# A nanobody against a bacterial glutaredoxin, round by round

The surface covered by this nanobody lies on a glutaredoxin from Pseudomonadota. It is a patchwork of loops and short stretches of helix, where aromatic rings and prolines sit among polar and charged side chains. All structures and binding outcomes described here came from computation, and none was measured.

Target sequence: MSRSVLDQSCIHPSAVSSVGGGYQETLNEVQQALAENSIVVVGMAQNPFCRKARQQLQKSGHSFCDLSYGSYFSQWHRRLAIKLWSGWPSLPMVFVNGVLIGGANELQALASSGELDTLLSDKK

Starting nanobody: QVQLVESGGGSVQAGGSLRLSCAASGVTSSVYNMGWFRQAPGKQREFVAAIDLEDGSTYYADSVKGRFTITRDNAKNTMYLQMDSLKPEDTAVYYCNAVEWPSEYDIRNYWGQGTQVTVSS

Modelled complex:
Amino acid sequence: MSRSVLDQSCIHPSAVSSVGGGYQETLNEVQQALAENSIVVVGMAQNPFCRKARQQLQKSGHSFCDLSYGSYFSQWHRRLAIKLWSGWPSLPMVFVNGVLIGGANELQALASSGELDTLLSDKK
Amino acid sequence: QVQLVESGGGSVQAGGSLRLSCAASGVTSSVYNMGWFRQAPGKQREFVAAIDLEDGSTYYADSVKGRFTITRDNAKNTMYLQMDSLKPEDTAVYYCNAVEWPSEYDIRNYWGQGTQVTVSS
């Protein structure tokens, strides 16, 4: 079941260009990183959960692409656009083989269960 | 509850120095960041400097880099902003800020009352 989004027929044409928060160049950058890397972390500076996710991946020896957009007082519109695009409400966002697995807590759970290594072994 | 009290503001001539202090109480282990913001008359509040309480990393606005230094004293839960080579453009009310992450989804900002800094030419 896909998440609820407002149907485009319910959006006035004058508002269409503002839906989604903009920053298409940033969204393209994220999508390119997903195509090129087994693990991508989308995050920001000064966020302890972003640090936790990075540290977990470093400790497990996995290489990853680290996309960092600003700090808690800069680039917040850019981060909002990414959240609107993915539907994930916080940072970090962790992707494994292009699939959003969640944030720091979800990554830790997958790593602890061994499922992270299983997901990485399942090549497509 | 995090409470922040600024002090050390005042008037100084251009080229002078001031040191702001921010005394924090109610700081829990989920407070990960502290910093300084400023607001000049007729302008939006702007970022000045921040320190990560976990690893000590510091961040500065371009307009103050090389002139201002943020530090903290863990024993006193006090953060400082050393402001050197002050310019009239630095005139503003300076606010202490703390950022708490009780969880991945819950981000809370705390603000002090502000302290006035006036730099005359």

Residues are numbered sequentially along each chain, without an antibody numbering scheme.

In the starting model, the binder's CDR1 met the target's Gln46, Pro48 and Tyr72. Acidic residues in CDR2 paired with the target's Arg51, while framework Phe37 rested against the target's Phe73. CDR3 touched the target at Tyr72, from Asn47 to Phe49, at Pro89 and Ser90, and from Gly103 to Glu106. A script chose the substitutions, and each variant was built from and compared with the running best.

## Round 1: Y32F, Y59D and E104G

With Y32F, Y59D and E104G together, the nanobody was predicted to bind far worse, and the starting design remained the running best. The binder's Tyr32 had lain against the target's Pro48, and its Tyr59 against Gln46. Its Glu104 had touched the target's Phe49 and hydrogen-bonded to Asn105 and the Ala104 backbone. The variant could not be placed reliably, so its contacts were unknown. Losing a hydroxyl, an aromatic ring and a whole side chain at once left no way to apportion blame.

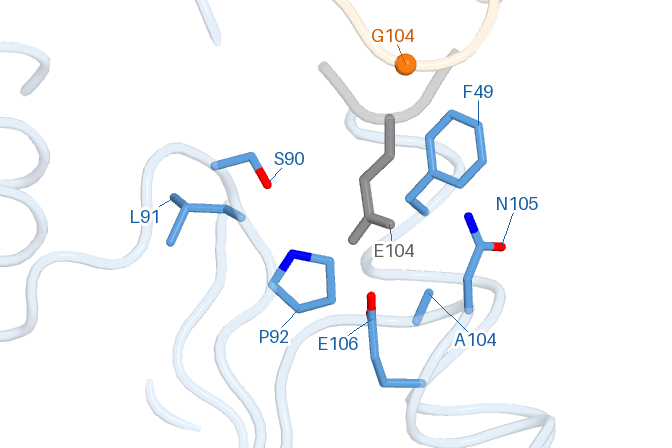
E104G, laid onto the earlier design's pose, near target Phe49, Ala104, Asn105 and Glu106, with the old side chain gray, the new one orange and target residues blue. These views use one predicted model apiece and draw its polar contacts as dashes; the text goes by what most predictions agree on, which may be fewer bonds.

## Round 2: Y59M

Y59M, in CDR2, improved the modelled interface and became the running best. Tyrosine had touched only the target's Gln46, whereas methionine also reached Ser71 and Phe73. A flexible, nonpolar chain may have fitted beside the phenylalanine ring more easily than a rigid tyrosine could. The gain came despite the loss of hydrogen bonds from the binder's Asn33 to the target's Gln46 side chain and from its Asn97 to the target's Tyr72.

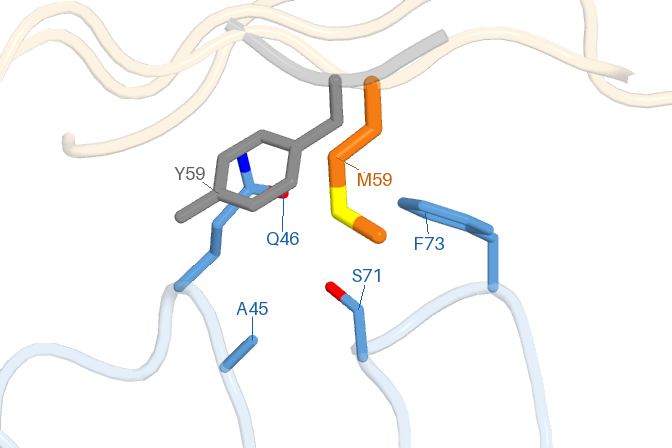
Y59M beside target Gln46, Ser71 and Phe73.

## Round 3: E104Q

E104Q, in CDR3, was expected to enhance affinity and was carried forward with Met59. The binder's glutamate had sat close to the target's Glu106, placing like charges together. Glutamine is similar in size but neutral, and its amide can donate hydrogen bonds.

It kept the contact with the target's Phe49 and the bonds to Asn105 and the Ala104 backbone. It added bonds to Glu106 and the Asn105 backbone, while its own backbone bonded to the target's Ser90. Exchanging repulsion for hydrogen bonding probably explained the gain.

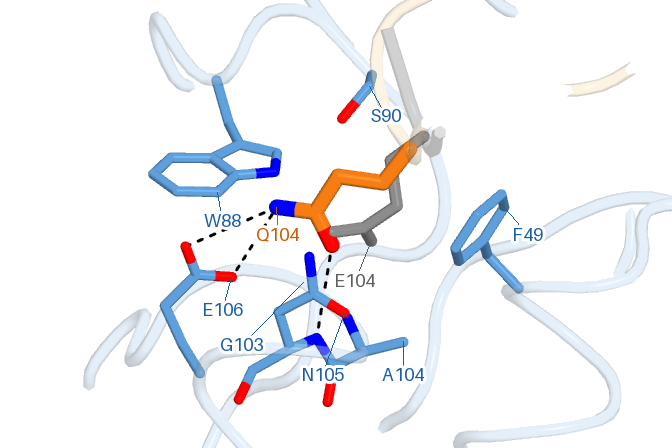
E104Q among target Phe49, Ser90, Ala104, Asn105 and Glu106.

## Round 4: S30N

S30N left predicted binding about the same and was not kept. Neither serine nor asparagine at this CDR1 position made lasting contact with the target. The binder's Met59 picked up a contact with the target's Ala45, to no evident benefit.

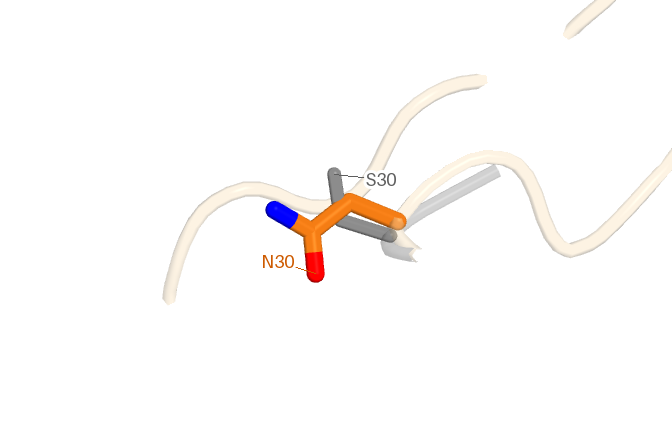
S30N, with no target residue near enough to be drawn.

## Round 5: M59Y, Q104E and Y105S

The combination of M59Y, Q104E and Y105S was far inferior by the score and was discarded. On the binder, Tyr59 gave up the target's Phe73, and Glu104 again faced the target's Glu106. Tyr105 had lain on the target's Pro89 and Ser90, but the much smaller serine only grazed Ser90. The binder's Asp52 and Ser57 also let go of the target's Gln46. Because both earlier gains were reversed here, the cost of Y105S itself could not be separated.

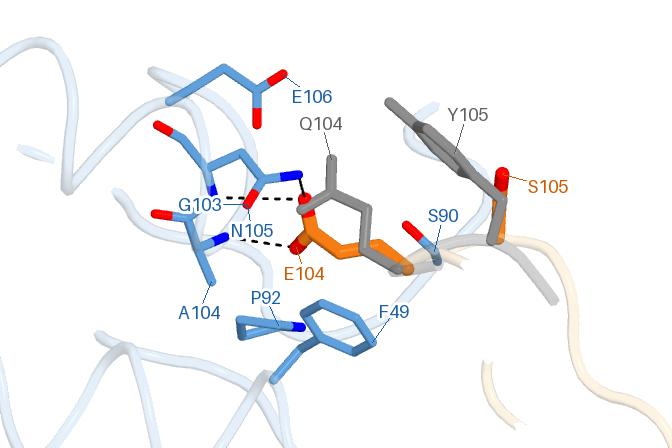
Q104E and Y105S near target Phe49, Ser90, Asn105 and Glu106.

## Round 6: S57Y

The modelled interface deteriorated sharply with S57Y, so Ser57 stayed. The backbone of this CDR2 serine had hydrogen-bonded to the target's Gln46. Tyrosine found no stable contact, and the binder's Asp52 lost its hold on Gln46 too. Since tyrosine has the same backbone groups, its bulk may have shifted the loop.

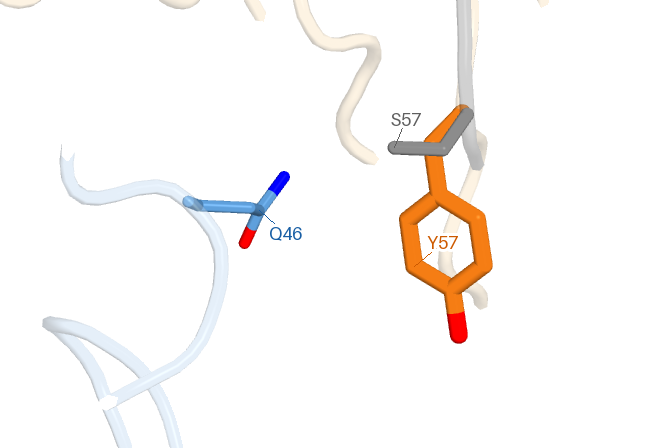
S57Y near target Gln46.

## Round 7: S103G

S103G, in CDR3, was predicted to bind worse and was dropped. Serine and glycine both merely brushed the target's Phe49, but the neighbouring binder residue, Gln104, lost its backbone hydrogen bond to the target's Ser90. Serine may have helped hold the loop in the shape that bond required.

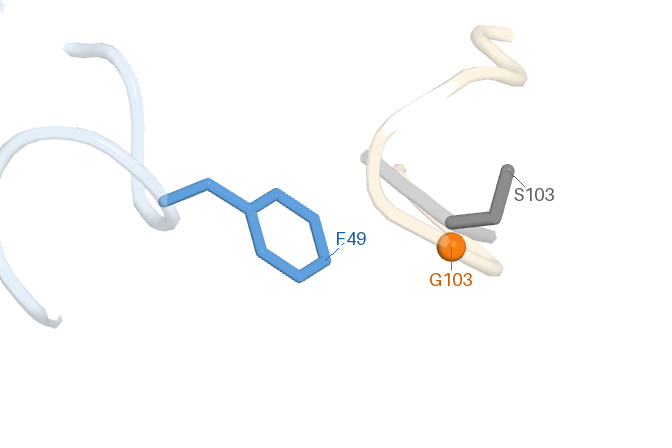
S103G beside target Phe49.

## Round 8: Y32P, A50G and V99L

Together, Y32P, A50G and V99L were expected to reduce affinity greatly, and none was kept. The binder's Pro32 still touched the target's Pro48, and its Leu99 still touched Tyr72. However, Gly50 lacked the methyl group with which alanine had met Tyr72, and the binder's Asn33 lost contact with that ring too. Poorer packing around the tyrosine was a plausible cause, though proline could also have strained CDR1.

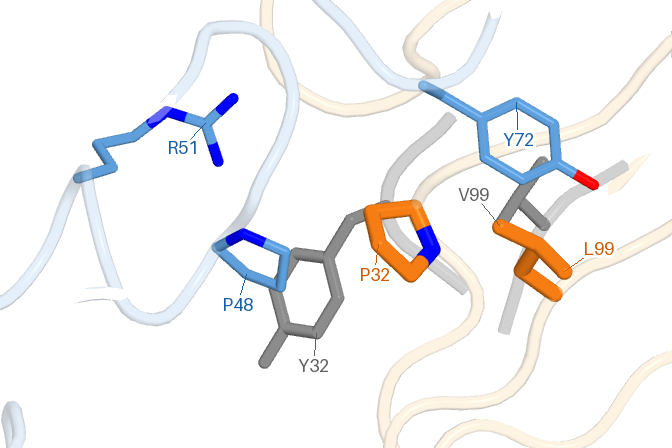
V99L and Y32P near target Pro48, Arg51 and Tyr72.

## Round 9: N33V, M34V and I107V

The variant carrying N33V, M34V and I107V was superior by the score, and all three joined Met59 and Gln104 in the running best. The binder's Asn33 had bonded to the target's Gln46 backbone and touched Tyr72. Valine gave up the bond and lay against both residues. The binder's Met34 had only skimmed Tyr72, while Val34 and both versions of residue 107 lacked persistent target contacts.

Nonpolar packing at position 33 was the most visible explanation, but this round did not isolate it. The gain survived the loss of the binder's Asp55 salt bridge to the target's Arg51, and of its Asp52 and Ser57 contacts with Gln46. Those lost Gln46 contacts may therefore not have been the whole story in round 6.

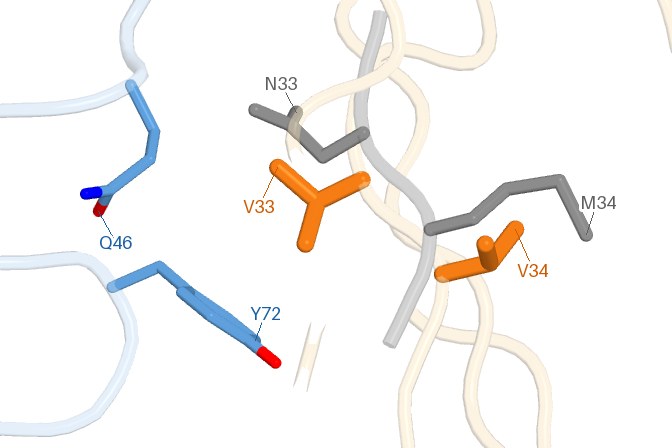
N33V and M34V near target Gln46 and Tyr72.

## Round 10: V33A

V33A was predicted to bind much worse, and valine was retained. Alanine still touched the target's Tyr72 but no longer reached Gln46, which the binder's Met59 also lost. Alanine was probably too small to span the space between these target residues.

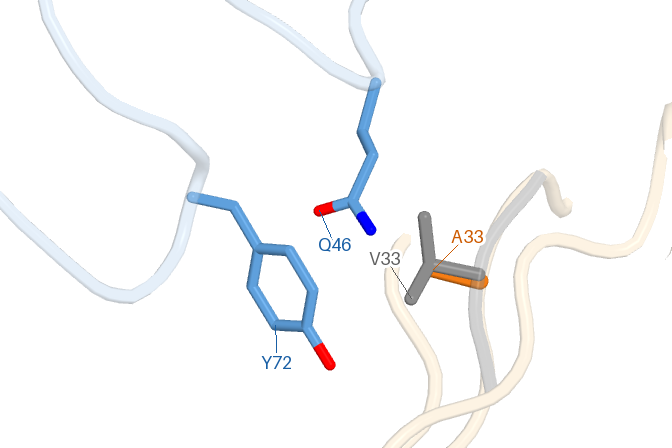
V33A beside target Gln46 and Tyr72.

## Round 11: Y32F, V33T and Q104E

With Y32F, V33T and Q104E, the modelled interface deteriorated greatly, leaving the running best unchanged. On the binder, Phe32 preserved the contact with the target's Pro48. Thr33 lost the target's Tyr72 and only brushed Gln46 and Phe73, while Glu104 gave up the bonds to Ser90 and Glu106 and restored the charge repulsion. The binder's Tyr105 gained a contact with the target's Ser90, but its Met59 lost Phe73. Either Thr33 or Glu104 could have been costly, and the effect of Phe32 remained unknown.

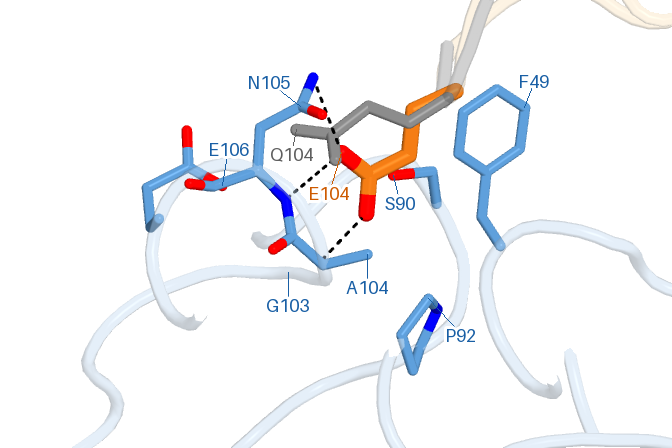
Q104E among target Phe49, Ser90, Asn105 and Glu106.

## Round 12: S103T

S103T was far inferior by the score and was set aside. Threonine, like serine, made only glancing contact with the target's Phe49, and again the binder's Gln104 backbone lost its bond to the target's Ser90. A hydroxyl alone was apparently not enough, perhaps because threonine's branch favored a different loop shape.

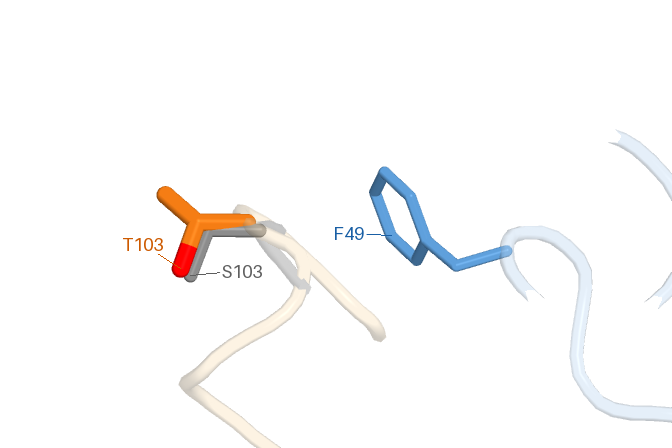
S103T beside target Phe49.

## Round 13: S103A

S103A was expected to reduce affinity substantially, so serine stayed. The faint contact with the target's Phe49 persisted, but the bond from the binder's Gln104 backbone to the target's Ser90 disappeared. The binder's Met59 also traded the target's Gln46 and Phe73 for Ser71. Since alanine is serine without its hydroxyl, small size alone did not seem sufficient either.

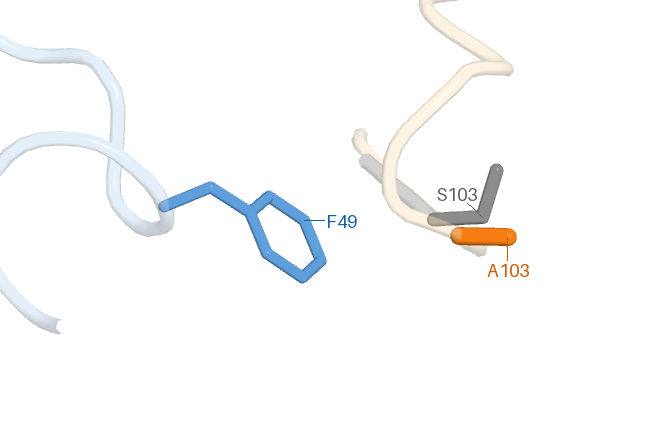
S103A beside target Phe49.

## Round 14: V33Q

The nanobody with V33Q was predicted to bind far worse and was not carried forward. Glutamine hydrogen-bonded to the target's Gln46 and touched Phe73, but left Tyr72. The binder's Asn109 gained packing and a hydrogen bond with that tyrosine, while its Gln104 lost a bond to the target's Asn105. New polar contacts apparently could not replace valine's compact fit.

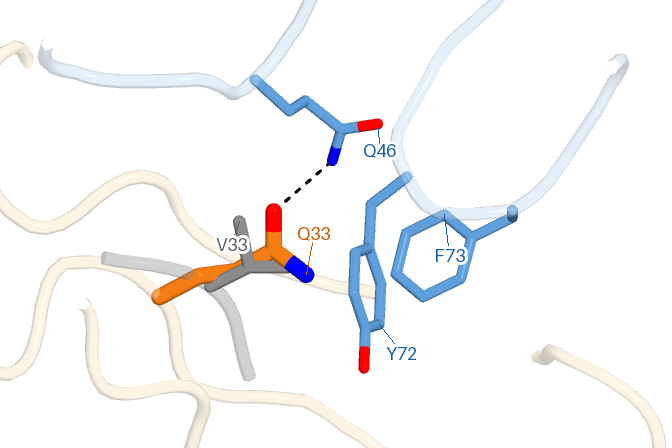
V33Q among target Gln46, Tyr72 and Phe73.

## Round 15: S103I

S103I made the modelled interface deteriorate severely and was rejected. Although larger and hydrophobic, isoleucine still hardly touched the target's Phe49. The binder's Gln104 lost bonds to both Ser90 and Asn105 of the target. Every replacement for Ser103 had cost the Ser90 bond, suggesting that serine worked by positioning its neighbour.

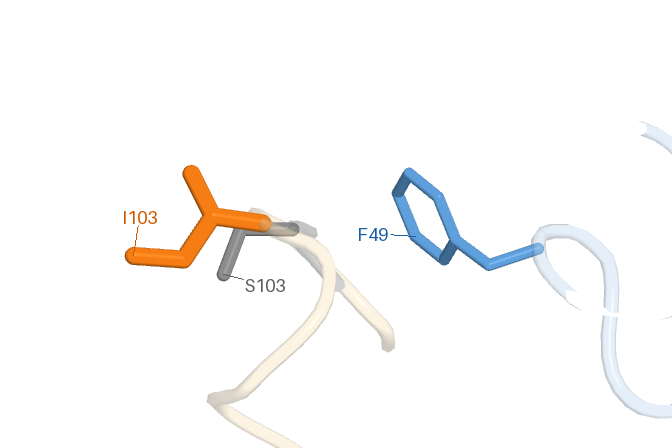
S103I beside target Phe49.

## Round 16: V33T

On its own, V33T was far inferior by the score, and Val33 remained. Threonine kept the target's Tyr72 but lost Gln46. The binder's Phe47 and Met59 both lost the target's Phe73, although its Trp111 gained it. Threonine has nearly valine's shape, with a hydroxyl replacing a methyl, so the position seemed to need nonpolar character as well as size. This substitution could have accounted for much of the decline in round 11.

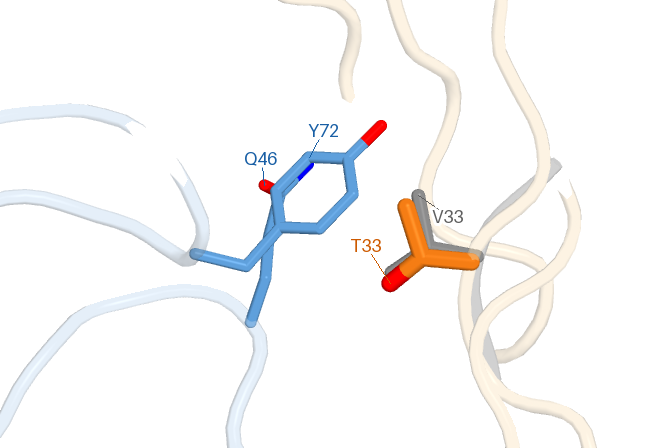
V33T beside target Gln46 and Tyr72.

## Round 17: V99M

V99M, in CDR3, was expected to reduce affinity considerably and was not adopted. Both side chains rested against the target's Tyr72, so the local contacts did not explain the result. The binder's Gln104 did lose a bond to the target's Asn105, hinting that the longer chain disturbed the loop.

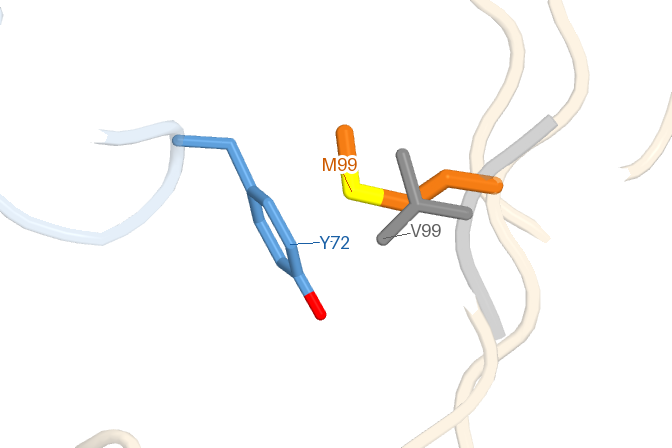
V99M beside target Tyr72.

## The final design

The best design overall came from round 9 and carried N33V, M34V, Y59M, E104Q and I107V. It was predicted to bind far better than the starting nanobody, with moderate confidence in the modelled interface.

Final nanobody: QVQLVESGGGSVQAGGSLRLSCAASGVTSSVYVVGWFRQAPGKQREFVAAIDLEDGSTMYADSVKGRFTITRDNAKNTMYLQMDSLKPEDTAVYYCNAVEWPSQYDVRNYWGQGTQVTVSS

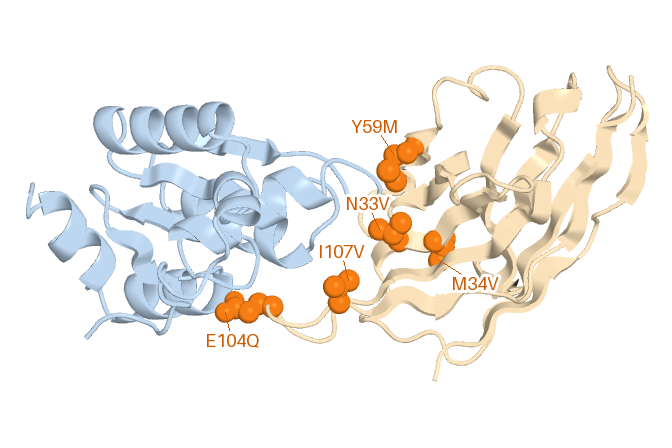
The final complex, with the target pale blue, the binder pale orange and side chains that differ from the start shown as orange spheres.

## What this target wants from a binder

The predictions favor nonpolar packing around the target's Gln46, Tyr72 and Phe73. On the binder, that means a compact, branched valine at 33 and a flexible methionine at 59, supported by Phe37, Phe47, Ala50 and Val99. At the target's Asn105 and Glu106, they favor a neutral hydrogen-bonding amide, Gln104, with Ser103 beside it, probably shaping the loop.

Other binder contacts were never tested singly. Tyr32 covered the target's Pro48, Trp101 covered Gln46 through Phe49, and Asp52 and Glu54 paired with Arg51. The binder's Tyr105 lay on the target's Trp88 and Pro89 and bonded to Glu106.

The predictions argue against a negative charge at binder position 104, a smaller or polar residue at 33, a bulky ring at 57 and a longer chain at 99. They also favor leaving Ser103 in place, even though it scarcely touches the target.